User: The target is the Class II flagellar assembly regulator from Acetobacteraceae: MSEIIVFPLARPAARSTEDVVKLADRLHKIERSESGDEAIMDLLVDAELAALDALAAAPAGTHADVTLKLATLLRRVEAEGEGLLPDGEMALLRGALRDMRRLARRLEAARA

The starting nanobody, numbered sequentially along its chain, is: EVQLVESGGGLVQPGGSLTLSCAASGFTFEDNLMAWYRQAPGKKRELVAGILTPSVTYYMDSVKGRFTISRDNAKNSVYLQMNSLRAEDTAVYYCATQALGGGELIGVWGQGTLVTVSS

A model of the two together, with the target as the first chain:
């Protein structure tokens, strides 16, 4: 059964590479944060969900922004342990990301 | 060096209001979780409110709807607006912080500011 992923049209006014990069960095830092205080952990869980939503909603202004969103998705899906996706779908995602990075490097080299 | 300086405490009647302030220095304020804790005599220190962004906040149940945490990244400050104060809110209030991604949260505590709610 396929799901339709709807990308909301009305996004926050964040439209630069820094916005996507900053949001991805914040999300990653939250993921690595721990606390023995249960209330702080609850806050961190809420922060993680909010950062993920913000990253998903942030307009990608560059190829690098799109690549970062996909890399973030892949990292998070792989961190779920026994996969949420079958091996074939995971391989497809890894391959697409690898190819996007390769093409981005070729574009940068062509501009030099 | 990380420094946190609380202010704004005082004596107030039940039902009154106070605004606590915490001035921060020595770290990248925008990227840190900021929190207010309190400790009443003979009790364990407890988290009152926390904030990462204006839309990502935490409040303990007994203060929801009465207290509002906020931050001003340009002034490196975090605030706690306390309304409808009760005798149970009497405590020393502490500002605390944690850098994200640094492992377990280790509060860097300010000196505290005393809030007394009494008739």

Reply: Every structure and effect on binding here is a computational prediction, not a measurement.

User: Can the Thr57Tyr, Glu104Lys mutant out-bind its parent, the starting nanobody?

Reply: No, it is predicted to fall short. In the parent, CDR2's Thr57 grazes target Leu43, and CDR3's Glu104 rests against target Ser35. The mutant cannot be placed reliably, so its contacts offer no explanation.

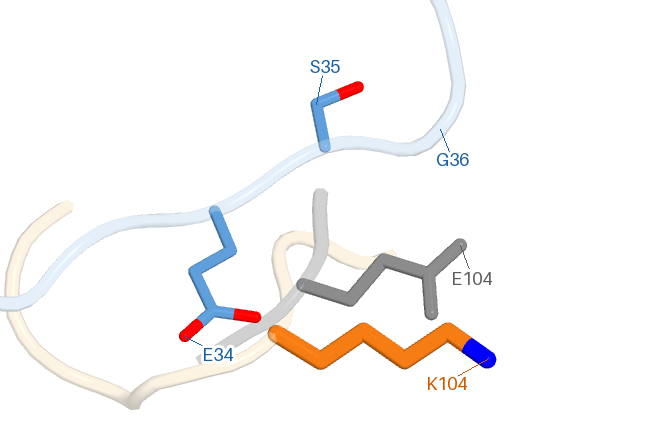
Glu104Lys by target Glu34, Ser35 and Gly36, with the old side chain gray, the new orange and target residues blue. The close-ups each come from a single predicted structure, whose polar contacts are dashed; the text goes by what most predictions agree on, which may be fewer bonds.

User: Does Thr53Asp reduce affinity?

Reply: No, predicted affinity seems steady. CDR2's Thr53 only brushes target Arg26, whereas aspartate forms a salt bridge with it. The cost of shedding water from both charges may offset their attraction.

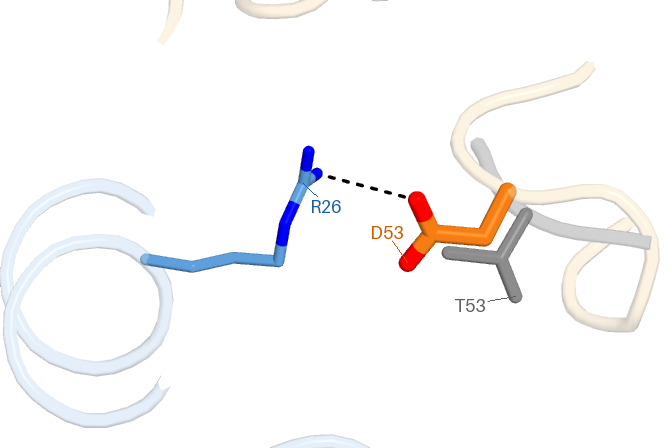
Thr53Asp by target Arg26.

User: What happens to affinity with Gln98Arg and Gly103Asn?

Reply: Predicted affinity falls sharply. In CDR3, Gln98 hydrogen-bonds to the backbone of target Glu34, a residue Gly103 skims. The mutant's placement is uncertain; the longer arginine may spoil that bond, but either substitution could be responsible.

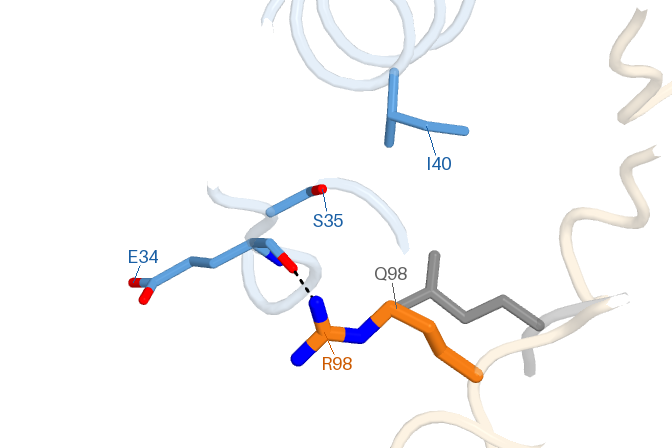
Gln98Arg by target Glu34, Ser35 and Ile40.

User: Does binding survive Leu33Asn intact?

Reply: No, modelled binding weakens greatly, with no dependable bound arrangement. CDR1's Leu33 nestles against target Ile40 and Leu43, and polar asparagine probably covers that hydrophobic helix surface poorly.

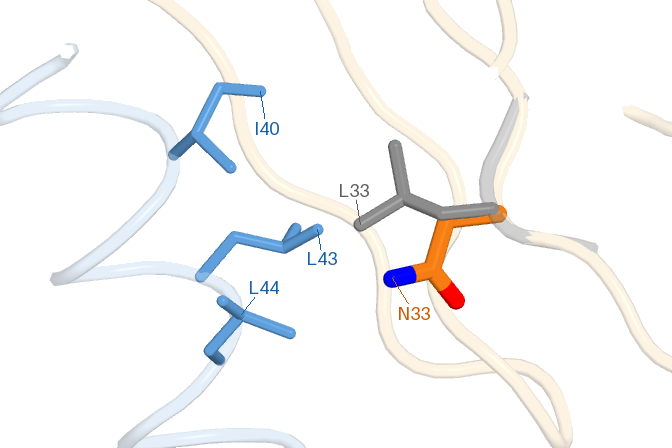
Leu33Asn overlaid on the parent's pose, by target Ile40, Leu43 and Leu44.

User: Can Glu30Arg with Gly101Asp out-bind the parent?

Reply: No, it is predicted to fall far short, and its position is unresolved. CDR1's Glu30 forms a salt bridge with target Lys22, which arginine could repel. CDR3's Gly101 hydrogen-bonds through its backbone to target Lys29, Arg32 and Ser33, where aspartate may not fit.

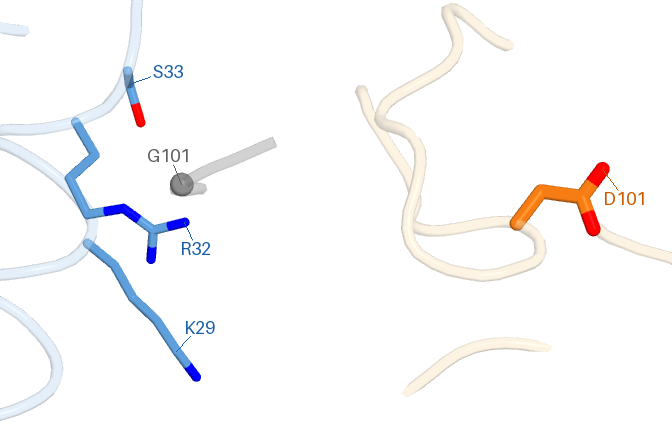
Gly101Asp overlaid on the parent's pose, by target Lys29, Arg32 and Ser33.

User: Does Thr53Tyr reduce affinity?

Reply: No, computed affinity seems unchanged, so the parent stays. Tyrosine lies against target Arg26 more fully than threonine does. Binder Gly103 gains a backbone hydrogen bond with target Arg32, while framework Tyr37 loses its bond to target Asp37, perhaps an even trade.

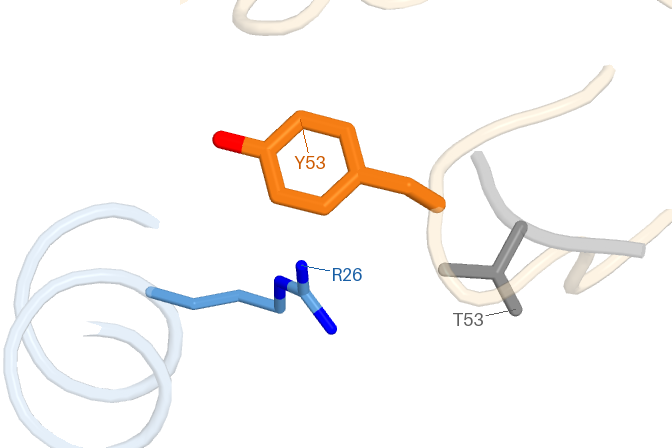
Thr53Tyr by target Arg26.

User: What happens to affinity with Leu33Arg and Glu104Val?

Reply: Predicted affinity drops steeply, and no trustworthy complex emerges. Arginine brings charge to where leucine meets target Ile40 and Leu43, a likely mismatch. Valine, replacing the glutamate beside target Ser35, may also contribute.

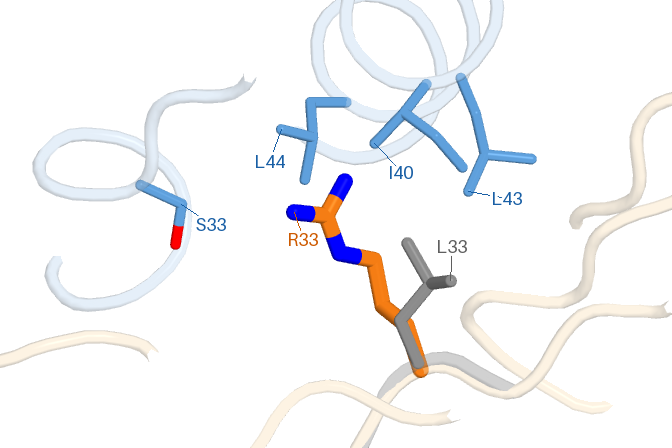
Leu33Arg overlaid on the parent's pose, by target Ser33, Ile40, Leu43 and Leu44.

User: Does binding survive Leu100Ile and Gly101Arg intact?

Reply: No, it is predicted to weaken severely, leaving the new contacts unclear. CDR3's Leu100 leans on target Lys29 and Ile30, next to Gly101's backbone bonds. Isoleucine's branching or arginine's bulk could dislodge this stretch.

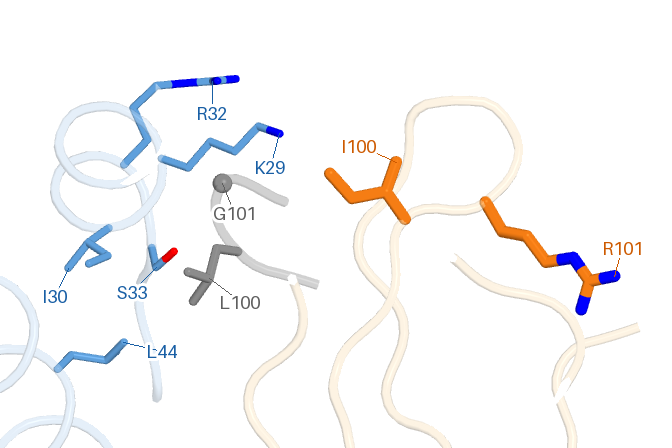
Leu100Ile and Gly101Arg overlaid on the parent's pose, by target Lys29, Ile30, Arg32, Ser33 and Leu44.

User: Can Gly101Ala alone out-bind the parent?

Reply: No, it falls far short in the prediction and cannot be reliably positioned. Even a methyl group is costly, suggesting that the bonds to target Lys29, Arg32 and Ser33 need glycine's close approach or unusual backbone angles.

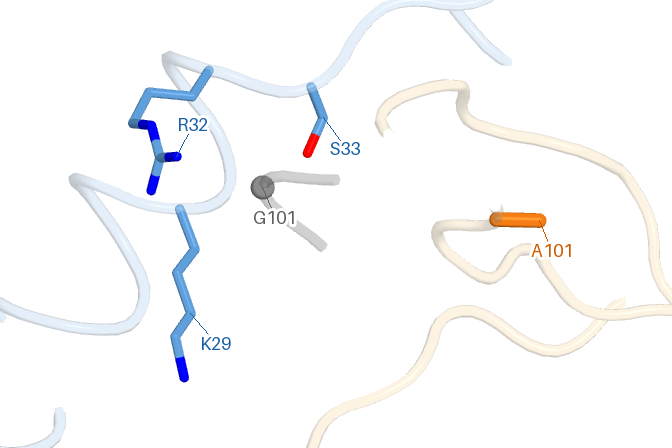
Gly101Ala overlaid on the parent's pose, by target Lys29, Arg32 and Ser33.

User: Does Gly50Leu reduce affinity?

Reply: Yes, predicted affinity seems to decrease. CDR2's Gly50 lightly touches target Leu43. Leucine may crowd that spot, though the mutant's geometry is too uncertain to tell.

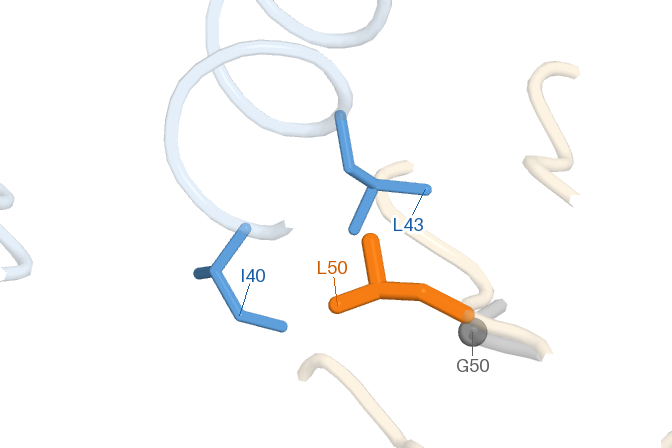
Gly50Leu overlaid on the parent's pose, by target Ile40 and Leu43.

User: What happens to affinity with Ile51Val and Val56Leu?

Reply: Computed affinity falls. In CDR2, Ile51 skims target Leu43 and Val56 sits against target Ala47. Both substitutions stay hydrophobic, hinting that shape matters, but there is no reliable complex to show how.

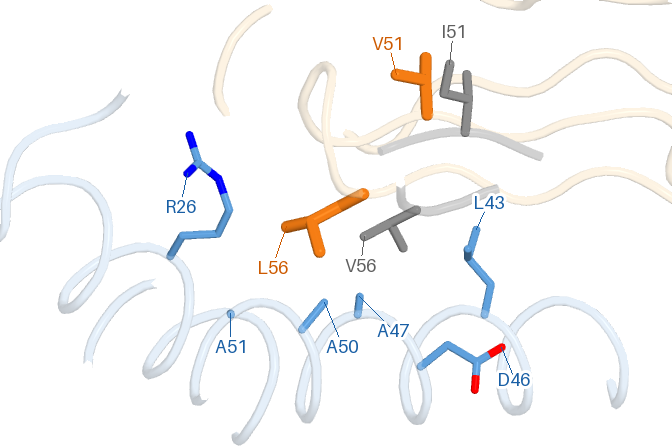
Val56Leu and Ile51Val by target Arg26, Leu43, Asp46, Ala47 and Ala50.

User: Does binding survive Tyr58Arg and Gly103Arg intact?

Reply: Yes, and predicted binding improves greatly, making this mutant the parent. CDR2's Tyr58 lies against target Ala39 and Leu43. Arginine keeps the Leu43 contact, meets target Asp42, hydrogen-bonds to its backbone and forms a salt bridge with target Asp46. In CDR3, Arg103 turns a glancing touch on target Glu34 into close contact and a salt bridge. Both arginines plausibly suit these acidic patches, but neither can be credited separately.

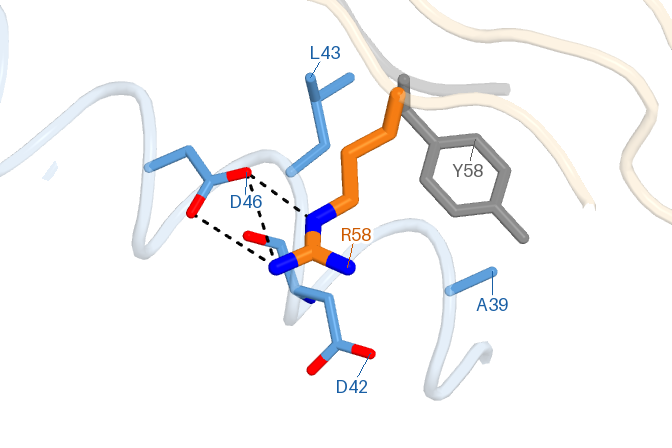
Tyr58Arg by target Ala39, Asp42, Leu43 and Asp46.

User: Can Leu52Val out-bind this parent?

Reply: Yes, it is predicted to, and it becomes the parent, retaining both arginines. CDR2's Leu52 only grazes target Ile30 and Ala47, while valine settles against target Leu43 and Ala47, so the shorter side chain may fit the helix better. Framework Leu47 also regains a contact with target Ile40, while binder Leu33 loses target Leu43.

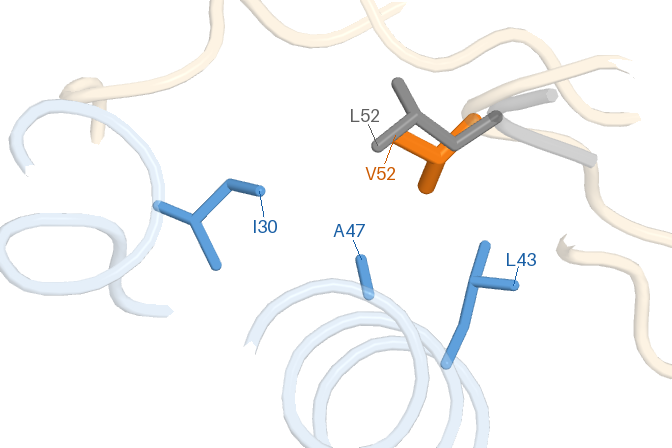
Leu52Val by target Ile30, Leu43 and Ala47.

User: Do Val52Phe and Gly102Ser reduce affinity?

Reply: Yes, modelled affinity seems to decrease. Phenylalanine keeps target Ala47 but trades Leu43 for Arg26 and Ile30, and binder Asp31 loses its salt bridge with target Lys29. CDR3's Ser102 preserves glycine's backbone bond with target Glu34, so the bulky ring is the likelier cause, though unproven.

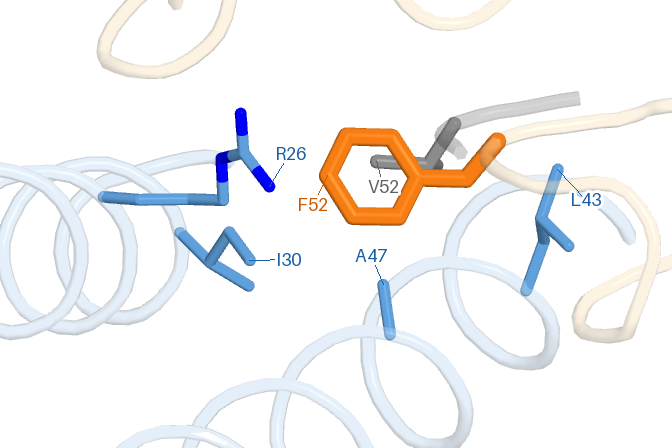
Val52Phe by target Arg26, Ile30, Leu43 and Ala47.

User: What happens to affinity with Arg58Asn and Arg103Ser?

Reply: Predicted affinity holds steady, and the parent stays. Asn58 still touches target Leu43 and hydrogen-bonds to the backbone of target Ala39, while Ser103 still meets target Glu34. Both salt bridges vanish, so they appear dispensable, perhaps because the new hydrogen bond compensates.

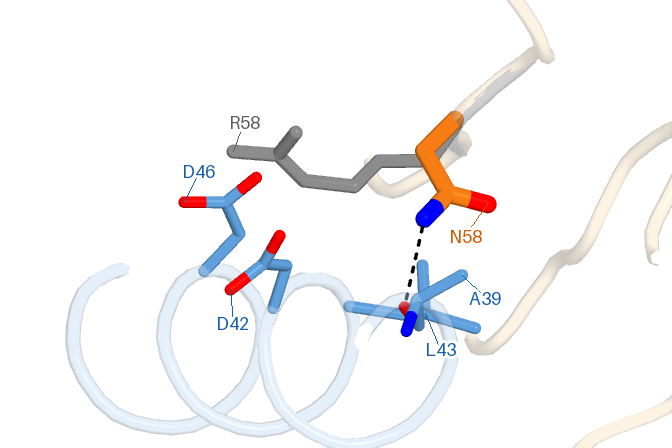
Arg58Asn by target Ala39, Asp42, Leu43 and Asp46.

User: Does binding survive Leu33Ala and Arg58Leu intact?

Reply: No, computed binding weakens greatly. Ala33 loses leucine's hold on target Ile40 and Leu44. Leu58 keeps target Leu43 but gives up Asp42 and Asp46. Uncovering the hydrophobic patch probably hurts, as Leu33Asn suggests, and losing polar bonding at binder position 58 may too.

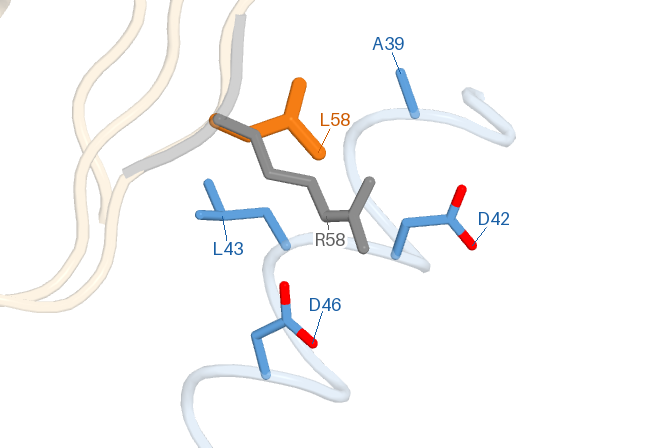
Arg58Leu by target Ala39, Asp42, Leu43 and Asp46.

User: Can Val52Phe with Arg58Met out-bind the parent?

Reply: No, it is predicted to fall far short. Phenylalanine again exchanges target Leu43 for Arg26 and Ile30. Methionine lies against target Ala39 and Leu43, with no bond replacing the salt bridge to Asp46. The drop exceeds that of the other Phe52 mutant, suggesting that binder position 58 prefers a polar group.

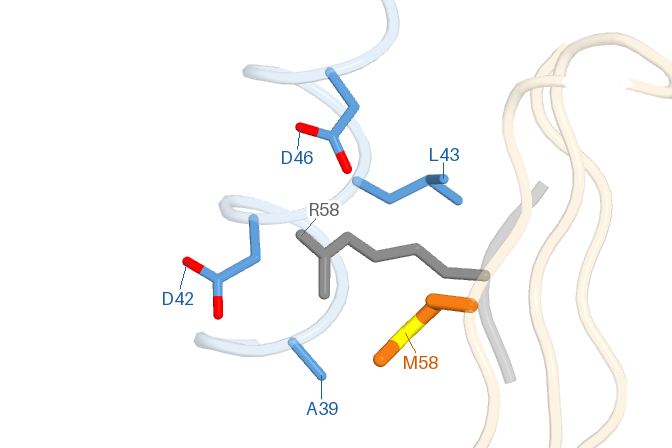
Arg58Met by target Ala39, Asp42, Leu43 and Asp46.

User: Which design is best overall?

Reply: The one carrying Leu52Val, Tyr58Arg and Gly103Arg is predicted to bind far better than the start, with moderate confidence in its interface: EVQLVESGGGLVQPGGSLTLSCAASGFTFEDNLMAWYRQAPGKKRELVAGIVTPSVTRYMDSVKGRFTISRDNAKNSVYLQMNSLRAEDTAVYYCATQALGGRELIGVWGQGTLVTVSS

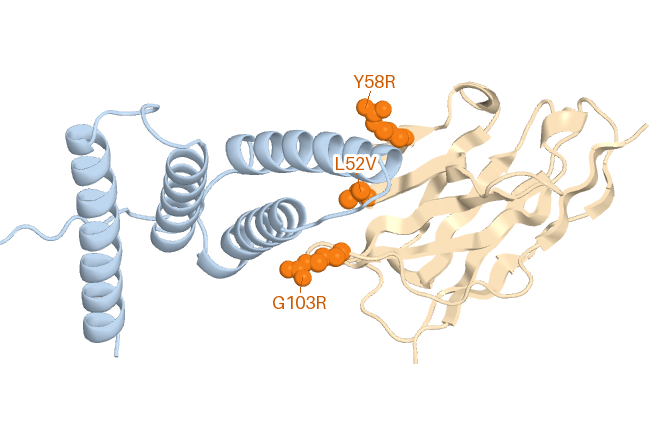
The whole complex, with the target pale blue, the binder pale orange and side chains that differ from the start as orange spheres.

User: What does this target want from a binder?

Reply: The predictions most clearly favor hydrophobic Leu33 against target Ile40 and Leu44, Gly101 for backbone bonds to target Lys29 and Ser33, and compact Val52 against target Leu43 and Ala47. They also favor keeping Gly50 small.

Paired substitutions point to a hydrogen-bonding side chain at binder position 58 and one at 103 that reaches target Glu34; two arginines do about as well as asparagine and serine. More tentatively, they support keeping binder Glu30, Val56, Gln98 and Leu100. Binder position 53 tolerates threonine, aspartate or tyrosine.

In the binder, the predictions disfavor polar residues at 33, even a small side chain at 101 and, less certainly, a bulky ring at 52 or a purely hydrophobic residue at 58.